The target is a transglutaminase-like domain-containing protein from Nitrososphaerota. Its site combines the N-terminal segment, a nearby loop, and a C-terminal stretch rich in basic and hydrophobic side chains.

Target sequence: MNLTLYKQISRQYNDNEILTYVNHMIPHNVLLQFNRHSYQEDQSFRVIFQWFKNDFMKWMPKNLQCNICNIQMKLQYLPGKSWEVRAIEIYECMKCGSKYVFPRYGEIKKIADTRVGRCSEWSMLFGAILNSLSFPTRIVHDYLDHCWNETYIRSKWIHIDSTLEYPISFNHPHYYEQNWRKEYEHIIAFSSNSIEDVTRFYTEKWDTEVLMKRIKNKTDRKINMLSKLYLRL

The starting minibinder has 72 residues and two main helices: SEFEKLLAKLQSLQEEYLELVIVMEFGNESSPFAGFTPEQLEKMEDFLLDEGEKAEEEVRKYAKEHGIDVSF

All structures and binding outcomes here are computed predictions, not measurements. Each step makes one substitution in the best design so far, and only improvements are carried forward.

Q: Binder E53, in helix 2, forms a salt bridge with target R221. Would E53N tighten or loosen the grip on the target?

A: Loosen it greatly, by prediction. No reliable pose emerges. Asparagine is shorter and neutral, so losing the charge pair is the likely cause.

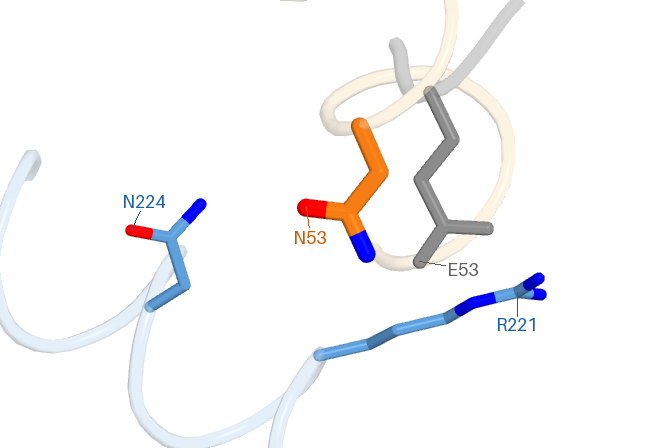
E53N beside target R221 and N224, with the old side chain gray, the new one orange and target residues blue. The close-ups each come from a single predicted structure, whose polar contacts are dashed; the text goes by what most predictions agree on, which may be fewer bonds.

Q: Does E53D, at the same partner of target R221, make the binder bind better?

A: No, it is predicted to bind worse, again with an uncertain pose. Aspartate keeps the charge but is one carbon shorter, suggesting that reach matters too.

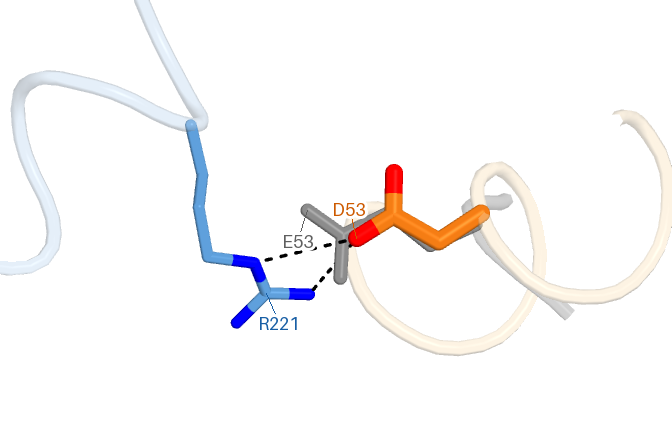
E53D beside target R221.

Q: Binder I22, in helix 1, only grazes target T4. I22S would impair recognition of the target. True?

A: Not true; predicted recognition improves, and I22S is kept. Serine makes no lasting contact, but the binder shifts: its Q14, Y17 and L18 gain target M225, K222 and L226, respectively. Binder F26 leaves target S82 and W83, and binder E42 loses its salt bridge. Removing bulk may let helix 1 settle more favorably.

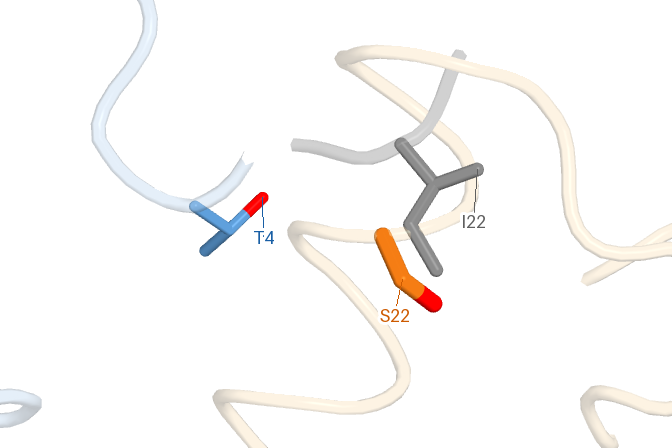
I22S beside target T4.

Q: Binder Q11, in helix 1, brushes target L229. Would Q11F tighten or loosen the grip?

A: Loosen it, in the model. The ring only skims target R232, and the pose shifts, undoing the helix 1 contacts gained with I22S. That loss probably outweighs gains such as a salt bridge from binder E15 to target R232.

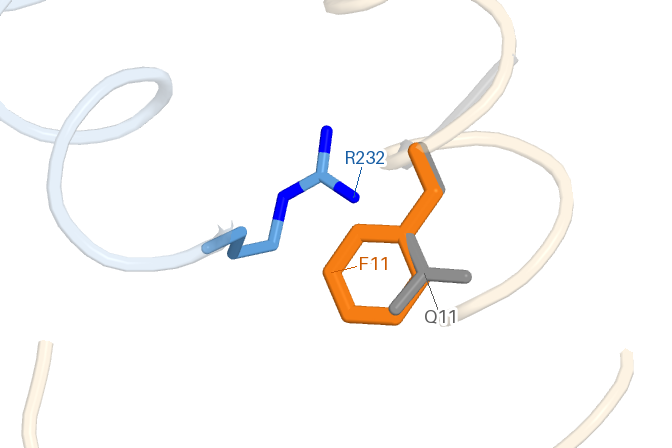
Q11F near target R232, with the old binder laid onto the new pose.

Q: Binder L49, in helix 2, rests against target R221, K222 and M225. Does L49V improve binding?

A: No, predicted binding is far worse, with no dependable pose. Valine probably cannot reach this surface, and its branching near the backbone suits helices less well.

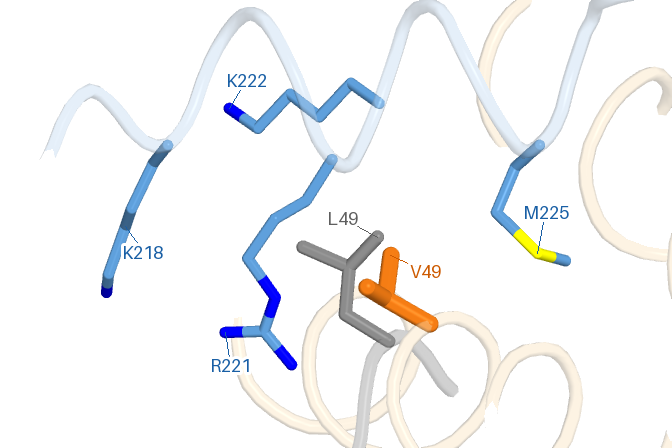
L49V among target K218, R221, K222 and M225.

Q: Binder F26, in the loop after helix 1, lies against target T4. F26Y would impair recognition. True?

A: Not true; recognition is predicted to improve, and F26Y joins I22S. Tyrosine contacts target T4, L5, Q8 and W83 and hydrogen-bonds to Q8. The added hydroxyl plausibly anchors the ring among these neighbors.

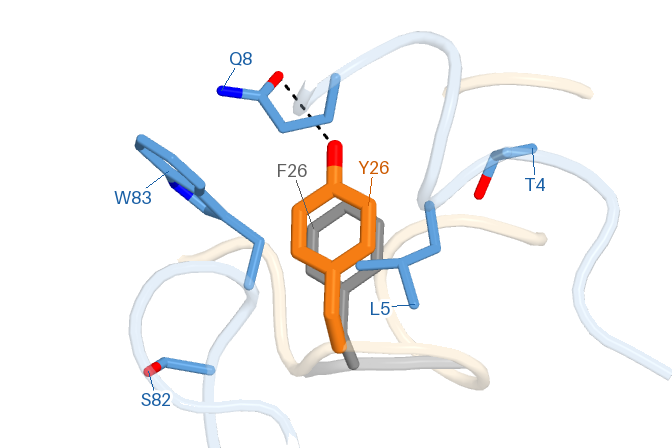
F26Y among target T4, L5, Q8, S82 and W83.

Q: Binder E25, ending helix 1, touches target N2, L3 and T4, hydrogen-bonding to the T4 side chain and the backbone of L3, T4 and L5. Would E25S tighten or loosen the grip?

A: Loosen it sharply, the prediction says. Serine trades that network for a hydrogen bond to the backbone of target M1. A small hydroxyl apparently cannot replace a carboxylate, which can accept bonds from several backbone NH groups.

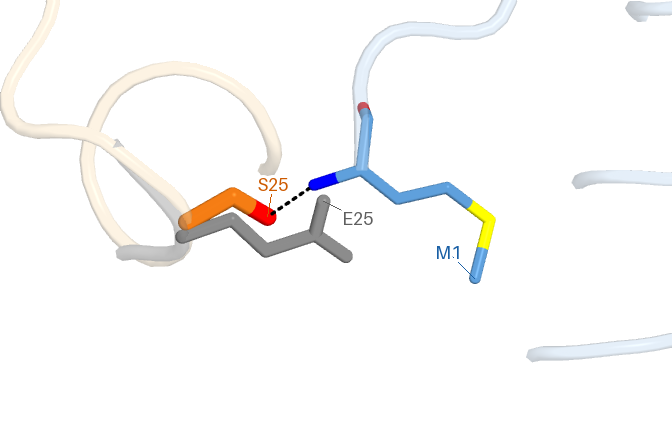
E25S near target M1, with the old binder laid onto the new pose.

Q: Binder Y17, in helix 1, nestles against target K222, M225 and L226. Does Y17W make the binder bind better?

A: No, modelled binding is far worse. Tryptophan keeps those neighbors and adds target T4, but binder L18 loses target K7 and L226. The larger ring may disturb the fit around it.

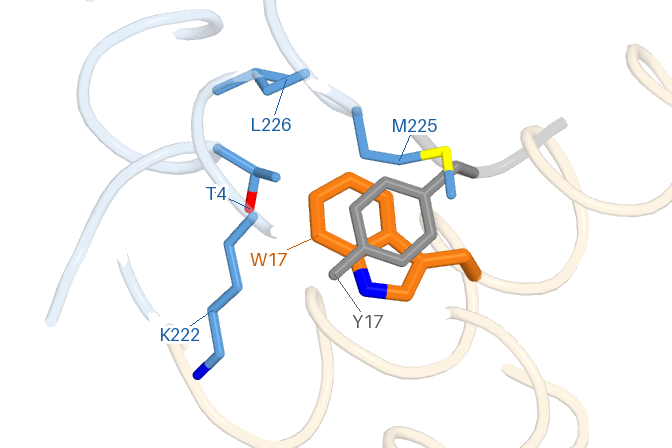
Y17W among target T4, K222, M225 and L226.

Q: Binder Y26 contacts target T4, L5, Q8 and W83, with a hydrogen bond to Q8. Y26V would impair recognition. True?

A: True, predicted recognition suffers. Valine makes only glancing contact with target T4 and K81, probably because it lacks both the ring's reach and its hydroxyl.

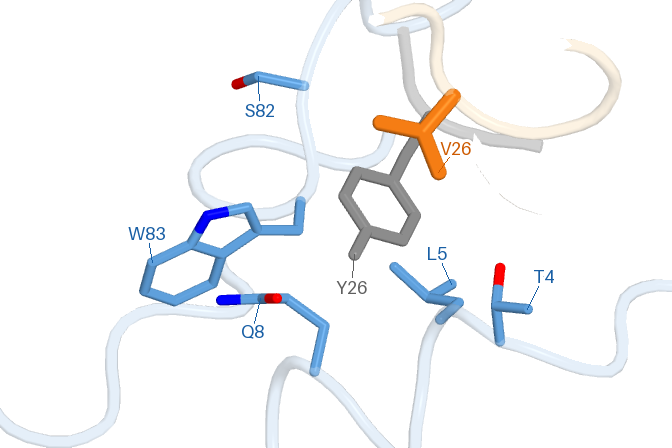
Y26V with target T4, L5, Q8, S82 and W83.

Q: In the best design so far, binder L49 leans on target R221 and M225. Would L49W tighten or loosen the grip?

A: The computed grip is much looser, and the binder cannot be placed reliably. Since both smaller valine and larger tryptophan fare badly, this spot seems to need leucine's size and shape.

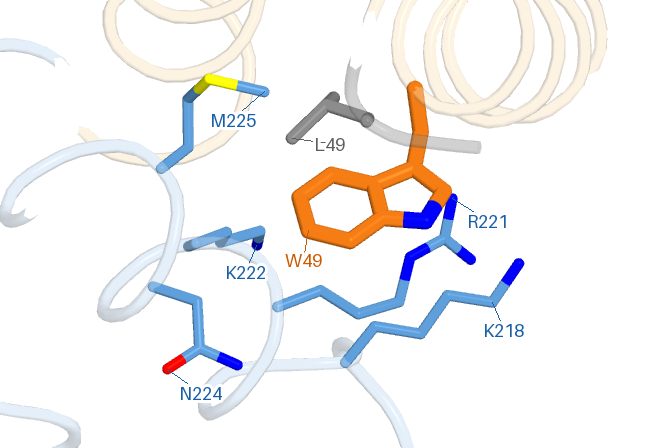
L49W with target K218, R221, K222, N224 and M225.

Q: Binder F72, at the tip of the C-terminal tail, touches target L231. Does F72L improve binding?

A: No, predicted binding stays about the same, so F72 remains. Leucine instead meets target S227, K228 and L229, while binder D69 gains a salt bridge with target R232. The tail may have several comparable resting places.

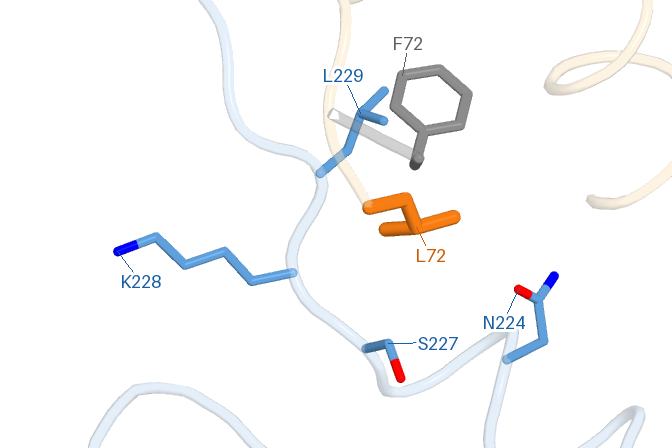
F72L near target N224, S227, K228 and L229, with the old binder laid onto the new pose.

Q: Binder I68, also in the tail, has no persistent contact with the target. I68M would impair recognition. True?

A: True, recognition is expected to weaken. Methionine makes no lasting contact either, yet binder Q14 loses target L229 and binder F72 loses target L231. The contacts at position 68 do not explain why.

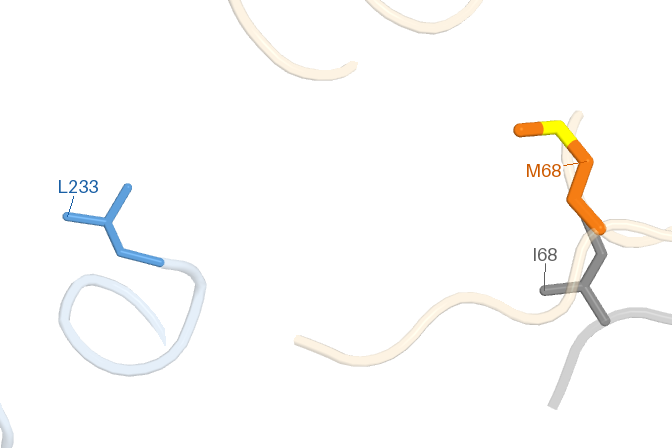
I68M with target L233.

Q: Binder E45, in helix 2, forms salt bridges with target K218 and K222. Would E45R tighten or loosen the grip?

A: Loosen it greatly, in the model, leaving no trustworthy pose. A positive side chain facing these lysines likely turns attraction into repulsion.

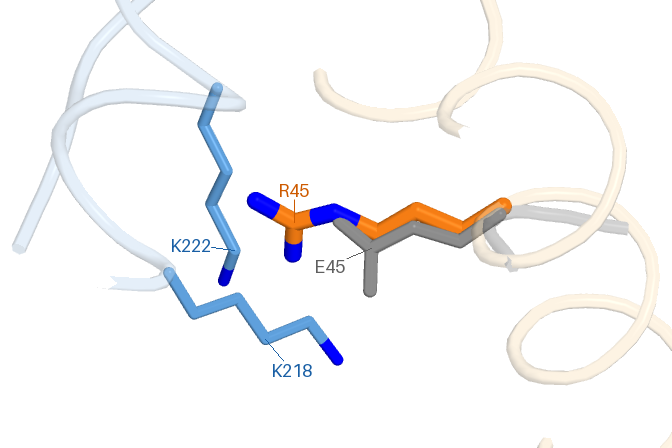
E45R near target K218 and K222, with the variant laid onto the earlier design's pose.

Q: Binder Y26 sits among target T4, L5, Q8 and W83. Does Y26R make the binder bind better?

A: No, predicted binding falls. Arginine hydrogen-bonds to target T4 and still touches L5 and Q8, but loses W83 and the bond to Q8. A flexible, charged chain seems a poorer fit than tyrosine's flat ring.

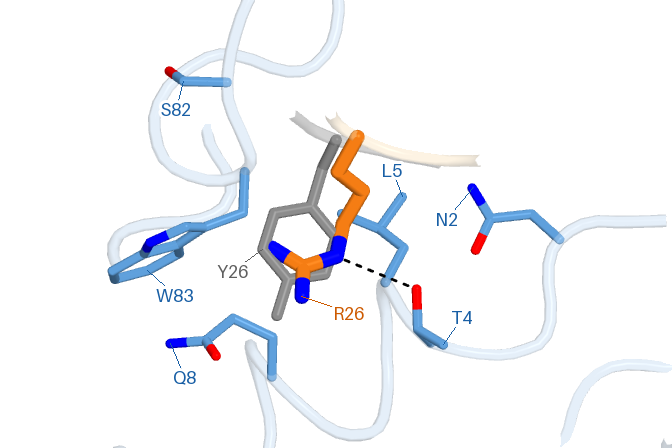
Y26R with target N2, T4, L5, Q8, S82 and W83.

Q: Binder E25 hydrogen-bonds to target T4 and to the target backbone from L3 to L5. E25D would impair recognition. True?

A: Not true; computed recognition improves, and E25D is kept. Aspartate gives up the bond to target L5, retains those to L3 and T4, and adds one from its own backbone to N2. Binder L18 also gains target T4. The shorter side chain may draw the helix closer while preserving the carboxylate that serine lacks.

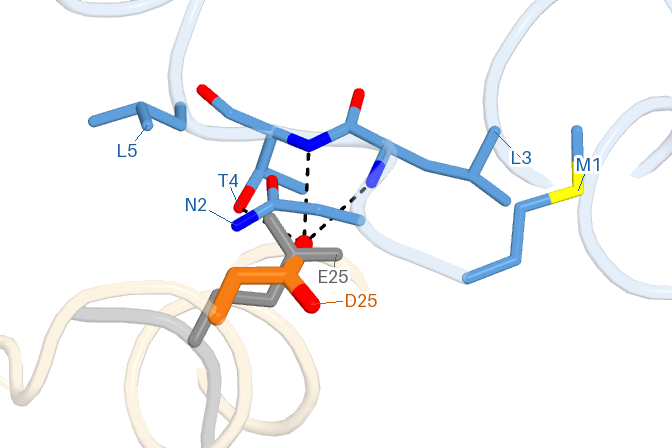
E25D beside target M1, N2, L3, T4 and L5.

Q: Binder L13, in helix 1, lightly touches target M225. Would L13M tighten or loosen the grip?

A: Neither, likely; the prediction is about the same, and L13 stays. Methionine finds no stable partner on the target, suggesting that this position is peripheral.

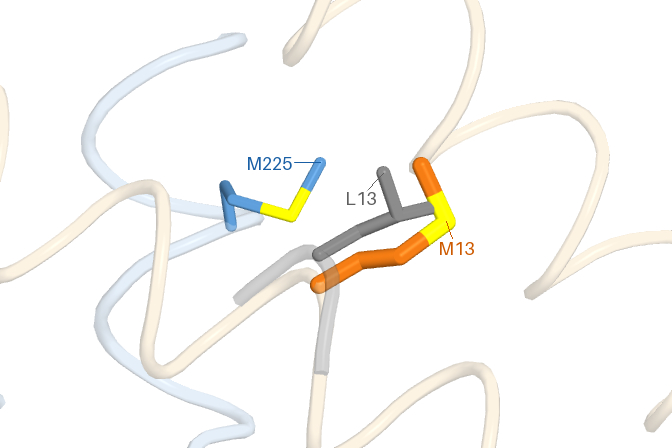
L13M near target M225.

Q: With D25 in place, binder Y17 still contacts target K222, M225 and L226. Does Y17W improve binding in this setting?

A: No, predicted binding is again far worse. Tryptophan adds target L229, and binder E29 gains a salt bridge with target K81, but binder L18 once more loses target L226. The repeated loss supports the idea that the bulky ring displaces its neighbor.

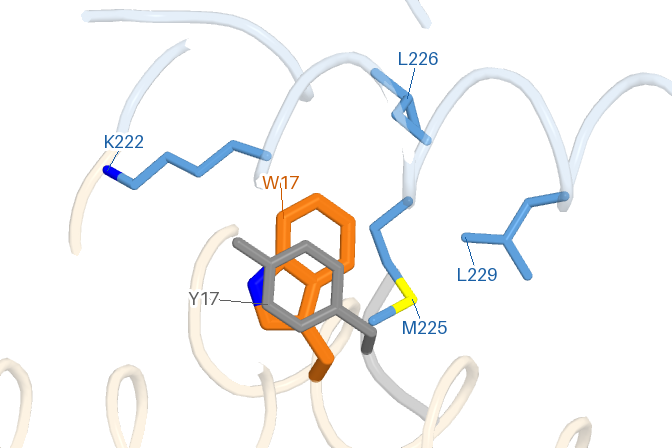
Y17W among target K222, M225, L226 and L229.

The best design overall, I22S/E25D/F26Y, is predicted to bind far better than the start and has a confidently modelled interface: SEFEKLLAKLQSLQEEYLELVSVMDYGNESSPFAGFTPEQLEKMEDFLLDEGEKAEEEVRKYAKEHGIDVSF

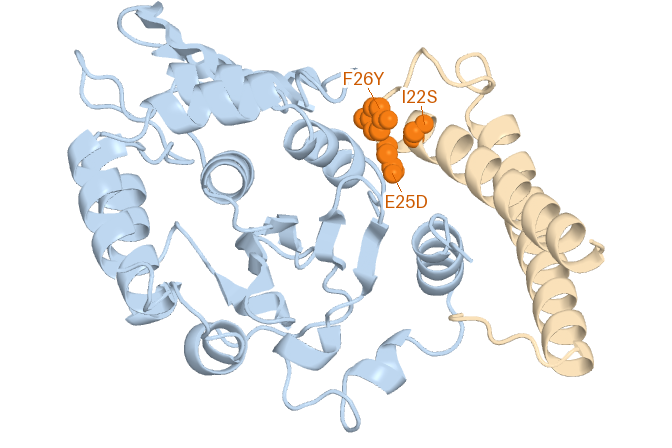
The final complex, with the target pale blue, the binder pale orange and the side chains of I22S/E25D/F26Y as orange spheres.

The predictions favor a binder that holds the target's N-terminal segment with a carboxylate at position 25, preferably aspartate, and a tyrosine at 26 reaching target Q8 and W83. Nearby, at binder position 22, small serine is preferred to isoleucine.

Along the target's C-terminal stretch, they favor binder Q14, Y17, L18 and L49 fitted around target M225, L226 and L229. Acidic residues in helix 2 complement the basic surface alongside: binder E45 and D46 pair with target K218, binder D50 and E53 with target R221, and binder E56 with target K228.

They disfavor a positive charge at binder position 45, a shorter side chain at 53, serine at 25, valine or arginine at 26, and a change of size at 49. Tryptophan at 17, phenylalanine at 11 and methionine at 68 also weaken predicted binding. Extra contacts appear to help little when they cost the close fit of helix 1.